Interviewer: How does a small protein grip a surface where greasy methionine, proline and tryptophan side chains lie among charged ones? The target is the catalytic subunit of molybdopterin synthase from Phycisphaerales.

Target sequence: MEQRTEPILDVAMVDGPVSERDASPRPDDAALFRCGAEAVFLGRTRAERCAELGELEALEYDAHREMAEAALSRIASEEAARCGCGFIGVRHAVGPVRLGEASVLVRVMAGHRAEAFDACRAVIDRLKREAPIWKREVWRRDGETAGSWRHDHALEREMDR

Starting minibinder: MKILEKLSKEFGFDLDFVKSQFETLKSYYDPAEDDEEIYKILKIHLEEFKEKIKSGYSWQNEF

A model of the two together, with the target as the first chain:
Amino acid sequence: MEQRTEPILDVAMVDGPVSERDASPRPDDAALFRCGAEAVFLGRTRAERCAELGELEALEYDAHREMAEAALSRIASEEAARCGCGFIGVRHAVGPVRLGEASVLVRVMAGHRAEAFDACRAVIDRLKREAPIWKREVWRRDGETAGSWRHDHALEREMDR
Amino acid sequence: MKILEKLSKEFGFDLDFVKSQFETLKSYYDPAEDDEEIYKILKIHLEEFKEKIKSGYSWQNEF
């Protein structure tokens, strides 16, 4: 029934924080007029306090950029095919992302809301598990930057053999 | 695939992560590329990832 209508994929690693306007499809793209649903996810740096380190100032991201883009593109392609989406956009920051700023954007357009939400969630879940993107924590104590990452049992388990 | 399991254990990365890196490499390089060459590249990347972790970075997880 449906002919091969390839989804639009718009994936990039970028310097600095992302915003909800990133990876926006053109408003006049006729191929996307059949998509009645659009889901947008933004991941932001949350406020955190630690007695030893003070207050979280930023998360600093690093990545193997070409491989991260390739991984995100593969994830987006697979989830678009699985859910029947017309558009998936992904942006992920490299460098510091300060309190309240966004490090990741996922945008999905699909015919209906179930497909849009399903693909959006799946892309987010998979990028966190599969993309070669790392972070470290930058803390500030009494007006001074502490600058050390915090040990996390869950993250150490993933690094453990 | 036994090679991927061996690399997972050797480097201490979750097997699903190692598998996803392998599949990403296959999608990135020419499909005619020999799998043996892809395994060598994968090992180099896993070494780089381990060094990144030693420098104080961690996986991007939900917290």
């Amino acid at each position: 029934m449906e002919q091969r209508t390839e989804p639009i994929l718009d994936v990039a690693m970028v310097d600095g924080p992302v915003s909800e306007r990133d990876a926006s499809p053109r408003p006049d793209d006729a191929a996307l007029f059949r998509c009645g649903a659009e889901a947008v996810f933004l991941g932001r740096t949350r406020a955190e306090r630690c007695a030893e380190l003070g207050e979280l100032e930023a998360l600093e991201y690093d990545a193997h950029r070409e491989m991260a883009e390739a991984a995100l593109s593969r994830i987006a392609s697979e989830e678009a095919a699985r859910c029947g989406c017309g558009f998936i956009g992904v942006r992920h920051a490299v460098g510091p992302v300060r309190l309240g700023e966004a490090s990741v954007l996922v945008r999905v357009m699909a015919g209906h809301r179930a497909e849009a939400f399903d693909a959006c969630r799946a892309v987010i879940d998979r990028l966190k598990r599969e993309a070669p993107i790392w972070k470290r924590e930058v803390w500030r104590r009494d007006g001074e930057t502490a600058g050390s990452w915090r040990h996390d049992h869950a993250l150490e388990r993933e690094m453990d053999r | 695939m036994k090679i991927l399991e061996k690399l997972s254990k050797e480097f201490g990365f979750d097997l699903d992560f190692v598998k996803s890196q392998f599949e990403t490499l296959k999608s990135y390089y020419d499909p005619a590329e020999d799998d043996e060459e892809i395994y060598k590249i994968l090992k180099i990347h896993l070494e780089e990832f381990k060094e990144k972790i030693k420098s104080g970075y961690s996986w991007q997880n939900e917290f």

Designer: It has to cover the nonpolar patches while leaving polar groups with partners or water. The binder's second helix lies against target M67, R74 and E130, its third reaches W134, and a short strand pairs with K135. All structures and binding outcomes here are computed predictions, with no assay behind them.

Interviewer: What is the predicted binding consequence of E62→D, in the binder's tail?

Designer: None. Glutamate only grazes target K128, and the shorter aspartate grazes K128 and K135. The starting design remains the current lead.

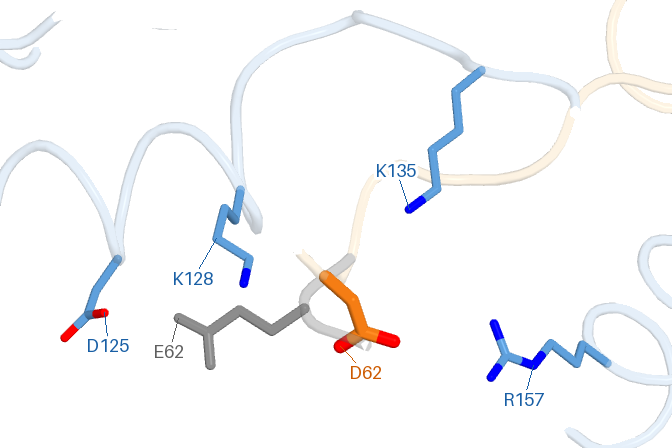
E62→D near target K128 and K135, with the old side chain gray, the new one orange and target residues blue. The close-ups each come from a single predicted structure, whose polar contacts are dashed; the text follows the consensus of the predictions, so the two can differ.

Interviewer: Would E62→Y make predicted binding better or worse?

Designer: Neither. Tyrosine also just brushes target K128 and K135. Binder F17 picks up target P132 and W134, without any evident benefit, so the lead stays.

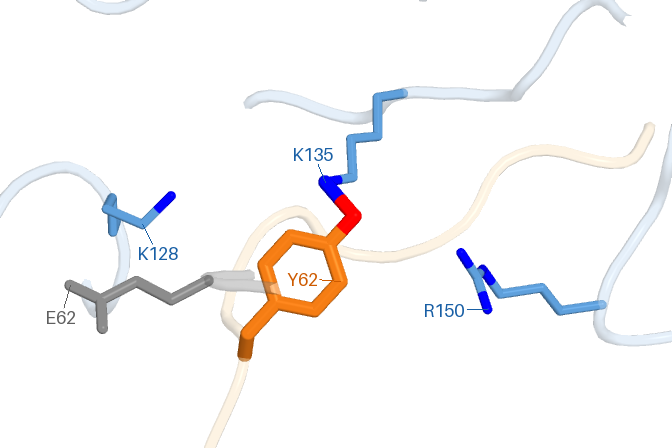
E62→Y near target K128, K135 and R150, with the old binder laid onto the new pose.

Interviewer: Where does L25→V, in the second helix, stand against the current lead?

Designer: Behind it in predicted binding. Valine still touches target M67, but binder F17 loses target E130 and binder Y28 loses its hydrogen bond to E66. A shorter, beta-branched residue may seat the helix less well.

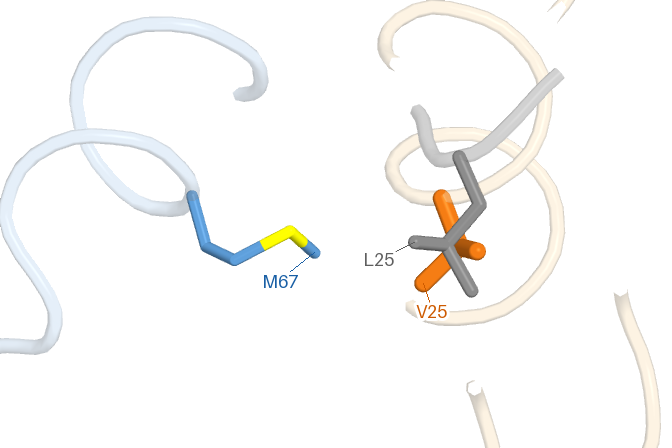
L25→V beside target M67.

Interviewer: What is the expected consequence of F17→L, T24→R, Q60→P and N61→D together?

Designer: A steep decline, with no reliable pose. In the lead, F17 rests on target E130, while T24 and Q60 hydrogen-bond to target R74 and H92. Arginine might repel R74, and proline restricts the backbone, but I cannot single out a cause.

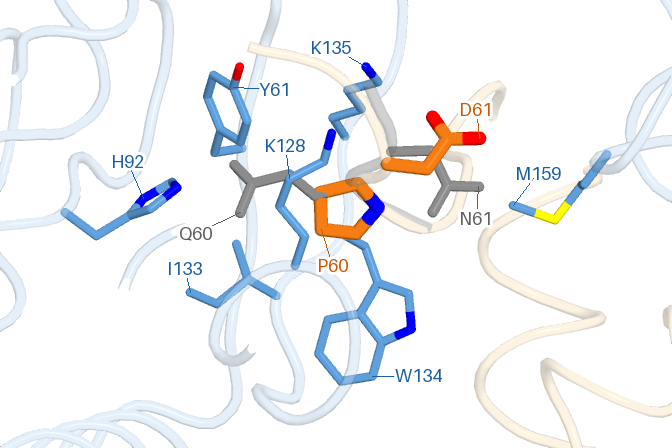
Q60→P and N61→D near target Y61, H92, K128 and I133.

Interviewer: Would F11→A, D14→K, Q21→E and F49→R help or hurt?

Designer: They are predicted to hurt badly, leaving the binder's placement uncertain. F11 and D14 have no steady target contact, but Q21 hydrogen-bonds to the backbone of target E130, and F49 covers P132 and W134. Putting charges at those positions could be costly, as could removing F11 from the first helix.

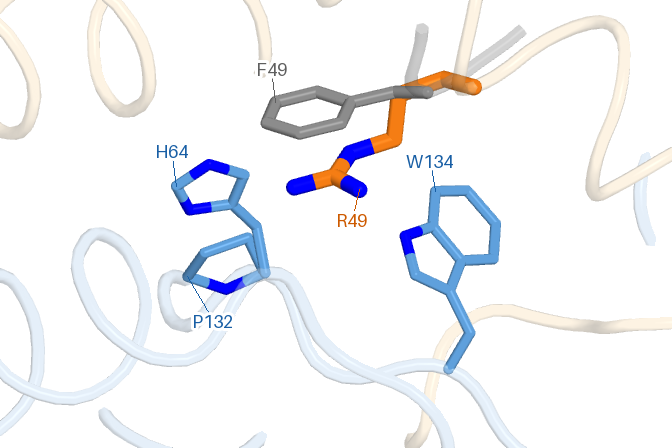
F49→R near target H64, P132 and W134.

Interviewer: Where does a mutant with F17→R, I53→M, G56→I and W59→S stand?

Designer: Far behind in the predictions, again without a trustworthy pose. F17 lies on target E130, I53 and W59 lie on W134, and G56 skims R136. Losing aromatic surface or a flexible glycine might explain it.

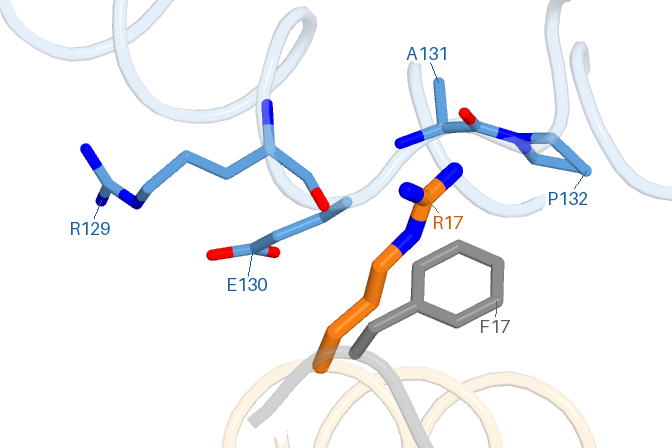
F17→R near target R129, E130 and P132, with the mutant laid onto the earlier design's pose.

Interviewer: What does S20→A do to predicted binding?

Designer: Improvement, and a large one, so this becomes the current lead. Alanine keeps serine's backbone hydrogen bond to target R74 and its contact with E130. Binder F17 gains P132 and W134, but it does that with E62→Y too, so the contacts don't fully explain the result. Alanine favors helices and has no hydroxyl to bury, which may help.

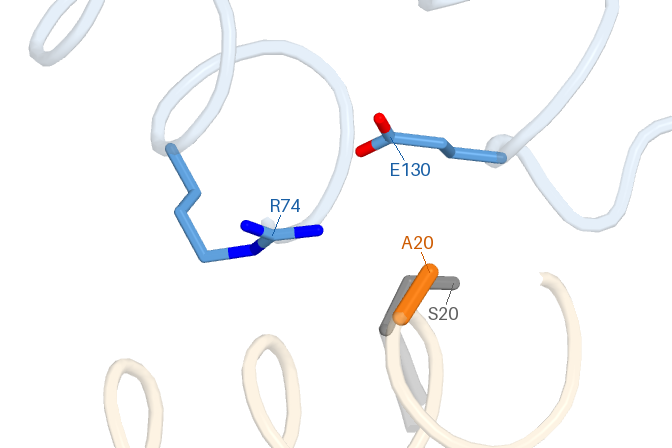
S20→A beside target R74 and E130.

Interviewer: Would F49→I, K52→R, K54→R and Y57→W make it better or worse?

Designer: Worse, by prediction. Arginine 52 keeps the salt bridge to target D62, position 54 stays clear of the target, and tryptophan 57 adds E60 but drops a hydrogen bond to R136. Isoleucine 49 loses target P132, and binder F17 loses E130, P132 and W134. I suspect the thinner cover over that patch.

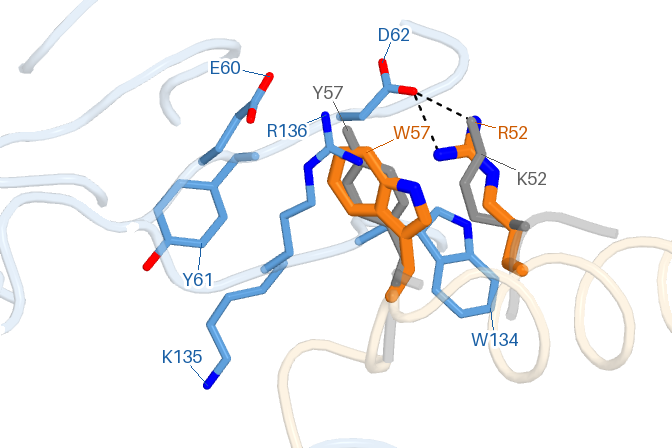
Y57→W and K52→R near target E60, D62, W134 and R136.

Interviewer: Where do W59→L and Q60→I, at the end of the binder's strand, put us?

Designer: Ahead in predicted binding, and both carry forward. Leucine gives up target R129 but stays on W134. Glutamine 60 makes only glancing contact in the previous lead, whereas isoleucine nestles against target Y61, L127, I133, W134 and K135 and forms a backbone hydrogen bond with I133. That snug fit looks helpful, though the mutations arrive together.

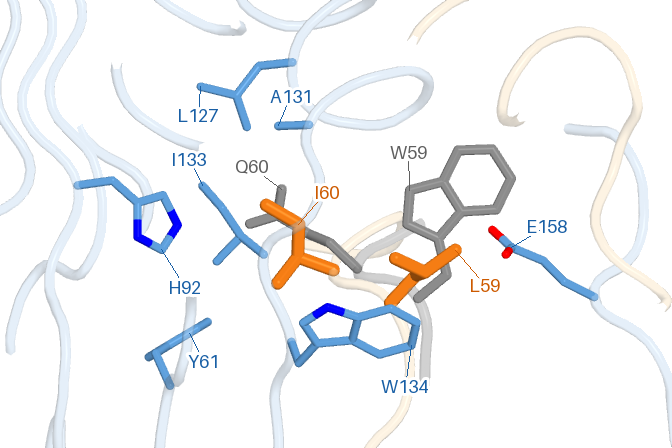
Q60→I and W59→L near target Y61, L127, I133 and W134.

Interviewer: What is the modelled consequence of F17→D with L59→W?

Designer: A large decline. Aspartate trades the ring's contacts with target E130 and P132 for a salt bridge to R129, and binder T24 slips off target A70 and A71. Tryptophan 59 touches W134, as leucine does. Earlier leads tolerate that tryptophan, so the aspartate is the likelier problem.

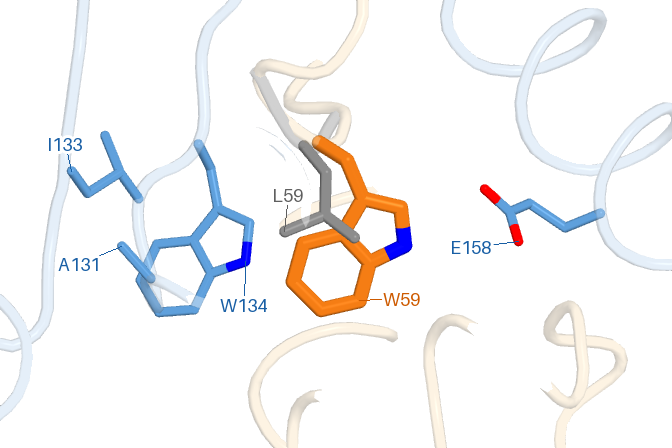
L59→W near target I133 and W134.

Interviewer: Would F49→L and K52→I, both in the third helix, help or hurt?

Designer: They are expected to hurt. Leucine still reaches target P132 and W134, and isoleucine keeps W134, but the salt bridge to target D62 disappears. Either that loss or the missing ring could be responsible.

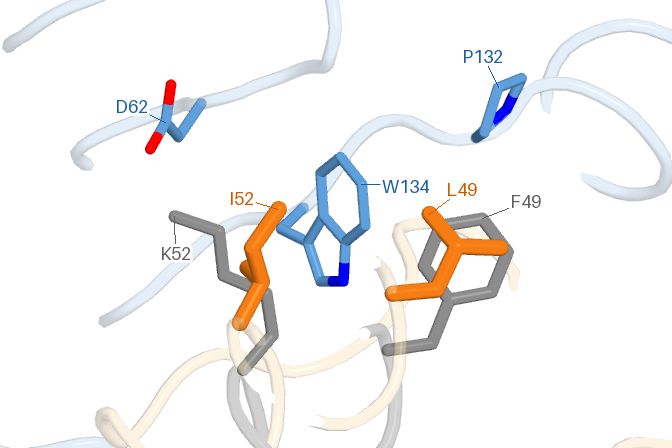
F49→L and K52→I near target D62, P132 and W134.

Interviewer: Where does T24→W stand relative to the current lead?

Designer: Far behind in predicted binding. Threonine fits against target A70 and A71 and hydrogen-bonds to R74. Tryptophan touches M67 and A70 but loses A71 and that bond. The pose shifts, and binder L25 and Y28 leave M67. The space seems too tight for so large a ring.

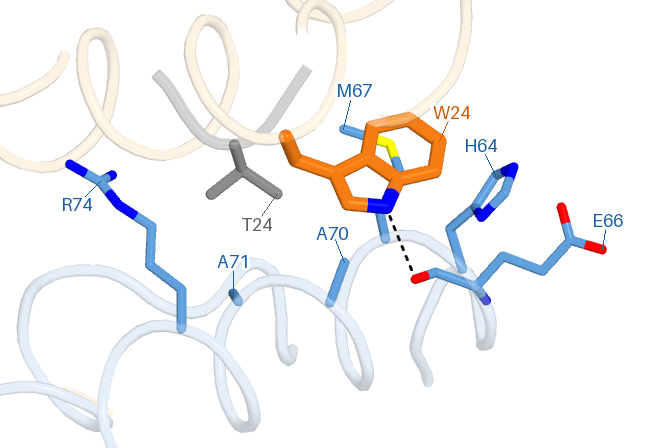
T24→W among target M67, A70, A71 and R74.

Interviewer: What is the computed effect of E62→F with F63→Y?

Designer: None, so the lead is unchanged. Position 62 loses a backbone hydrogen bond to target K135, and position 63 keeps K128 while leaving V104 and L127. These tail contacts apparently contribute little.

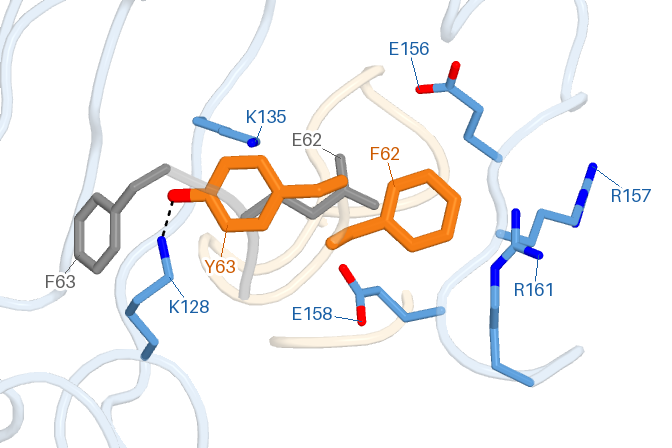
F63→Y and E62→F near target K128 and K135, with the old binder laid onto the new pose.

Interviewer: Would F49→L with N61→Q be better or worse?

Designer: Worse, in the model. Glutamine keeps a backbone hydrogen bond with target K128 and adds a bond to the backbone of R129. Leucine holds W134 but loses P132. Every mutant replacing F49 has fallen behind, which suggests the ring matters, although none changes it alone.

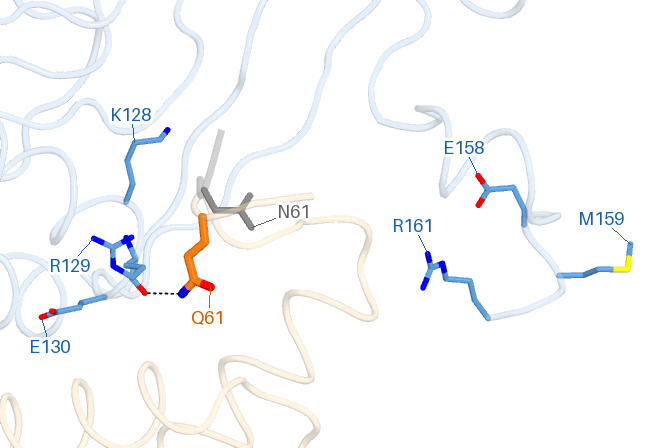
N61→Q near target K128, R129 and E130.

Interviewer: Where does I60→N stand?

Designer: Level in predicted binding, so isoleucine stays. Asparagine loses target L127 and W134, gains hydrogen bonds to H92 and K128, and keeps the backbone bond with I133. Polar contacts seem able to replace nonpolar ones here, and the shared backbone pairing may be what counts.

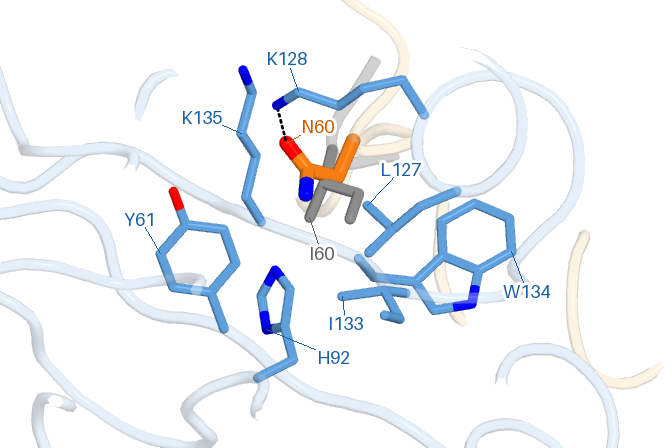
I60→N among target H92, L127, K128 and I133.

Interviewer: What do F17→W and K52→L do to predicted binding?

Designer: Improvement, and this mutant becomes the current lead. Tryptophan keeps target E130 and P132, extends to W134, and hydrogen-bonds to the backbone of E130, which phenylalanine's ring cannot do. Leucine lies against target D62 and W134 without the salt bridge. I cannot divide the credit, but that bridge appears dispensable.

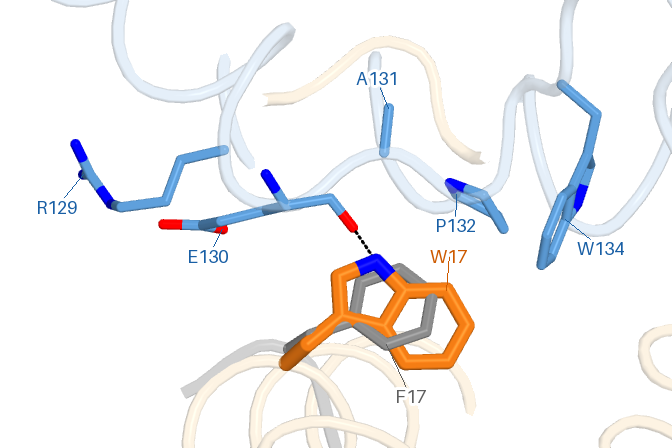
F17→W beside target E130, P132 and W134.

Interviewer: Would S27→F, H45→F, Y57→W and S58→T make it better or worse?

Designer: Better, by prediction, and all are kept. Phenylalanine 27 extends serine's contact with target R74 to S73 and S77. Phenylalanine 45 retains target H64 and M67 and adds M159. Tryptophan 57 gives up a hydrogen bond to R136 but adds E60 and Y61, while threonine 58 preserves the pairing with K135. Broader coverage plausibly helps, though Y57→W also appears in an earlier, unsuccessful mutant and earns no separate credit.

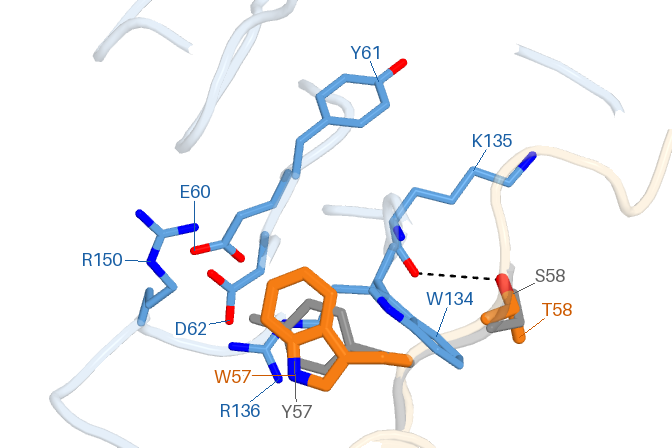
Y57→W and S58→T near target E60, Y61, K135 and R136, with the old binder laid onto the new pose.

Interviewer: Which design comes out best overall?

Designer: That last mutant, which has a confidently modelled interface and is predicted to bind far better than the start. It carries F17→W, S20→A, S27→F, H45→F, K52→L, Y57→W, S58→T, W59→L and Q60→I.

Final sequence: MKILEKLSKEFGFDLDWVKAQFETLKFYYDPAEDDEEIYKILKIFLEEFKELIKSGWTLINEF

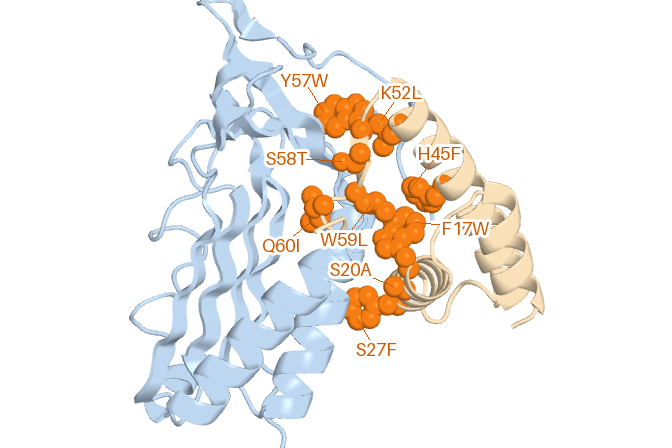
The final complex, with the target pale blue, the binder pale orange and side chains that differ from the start as orange spheres.

Interviewer: So what does this target want from a binder?

Designer: The predictions favor nonpolar cover over target P132 and W134, with aromatic rings at binder positions 17 and 49, supported by L52, I53 and L59. Along the second helix they favor small residues where the fit is close: alanine at 20, and threonine at 24 bonding to target R74. Leucine at 25 suits target M67, and binder Q21 supplies a hydrogen bond to the backbone of E130. Rings at 27, 45 and 57 widen the footprint, though they are favored only as a group.

Binder positions 58 and 60 pair with the backbone of target K135 and I133, and 60 accepts isoleucine or asparagine. Position 62 seems indifferent. The predictions argue against bulk at 24 and valine at 25 and, less directly, against charge at 17 or giving up the ring at 49.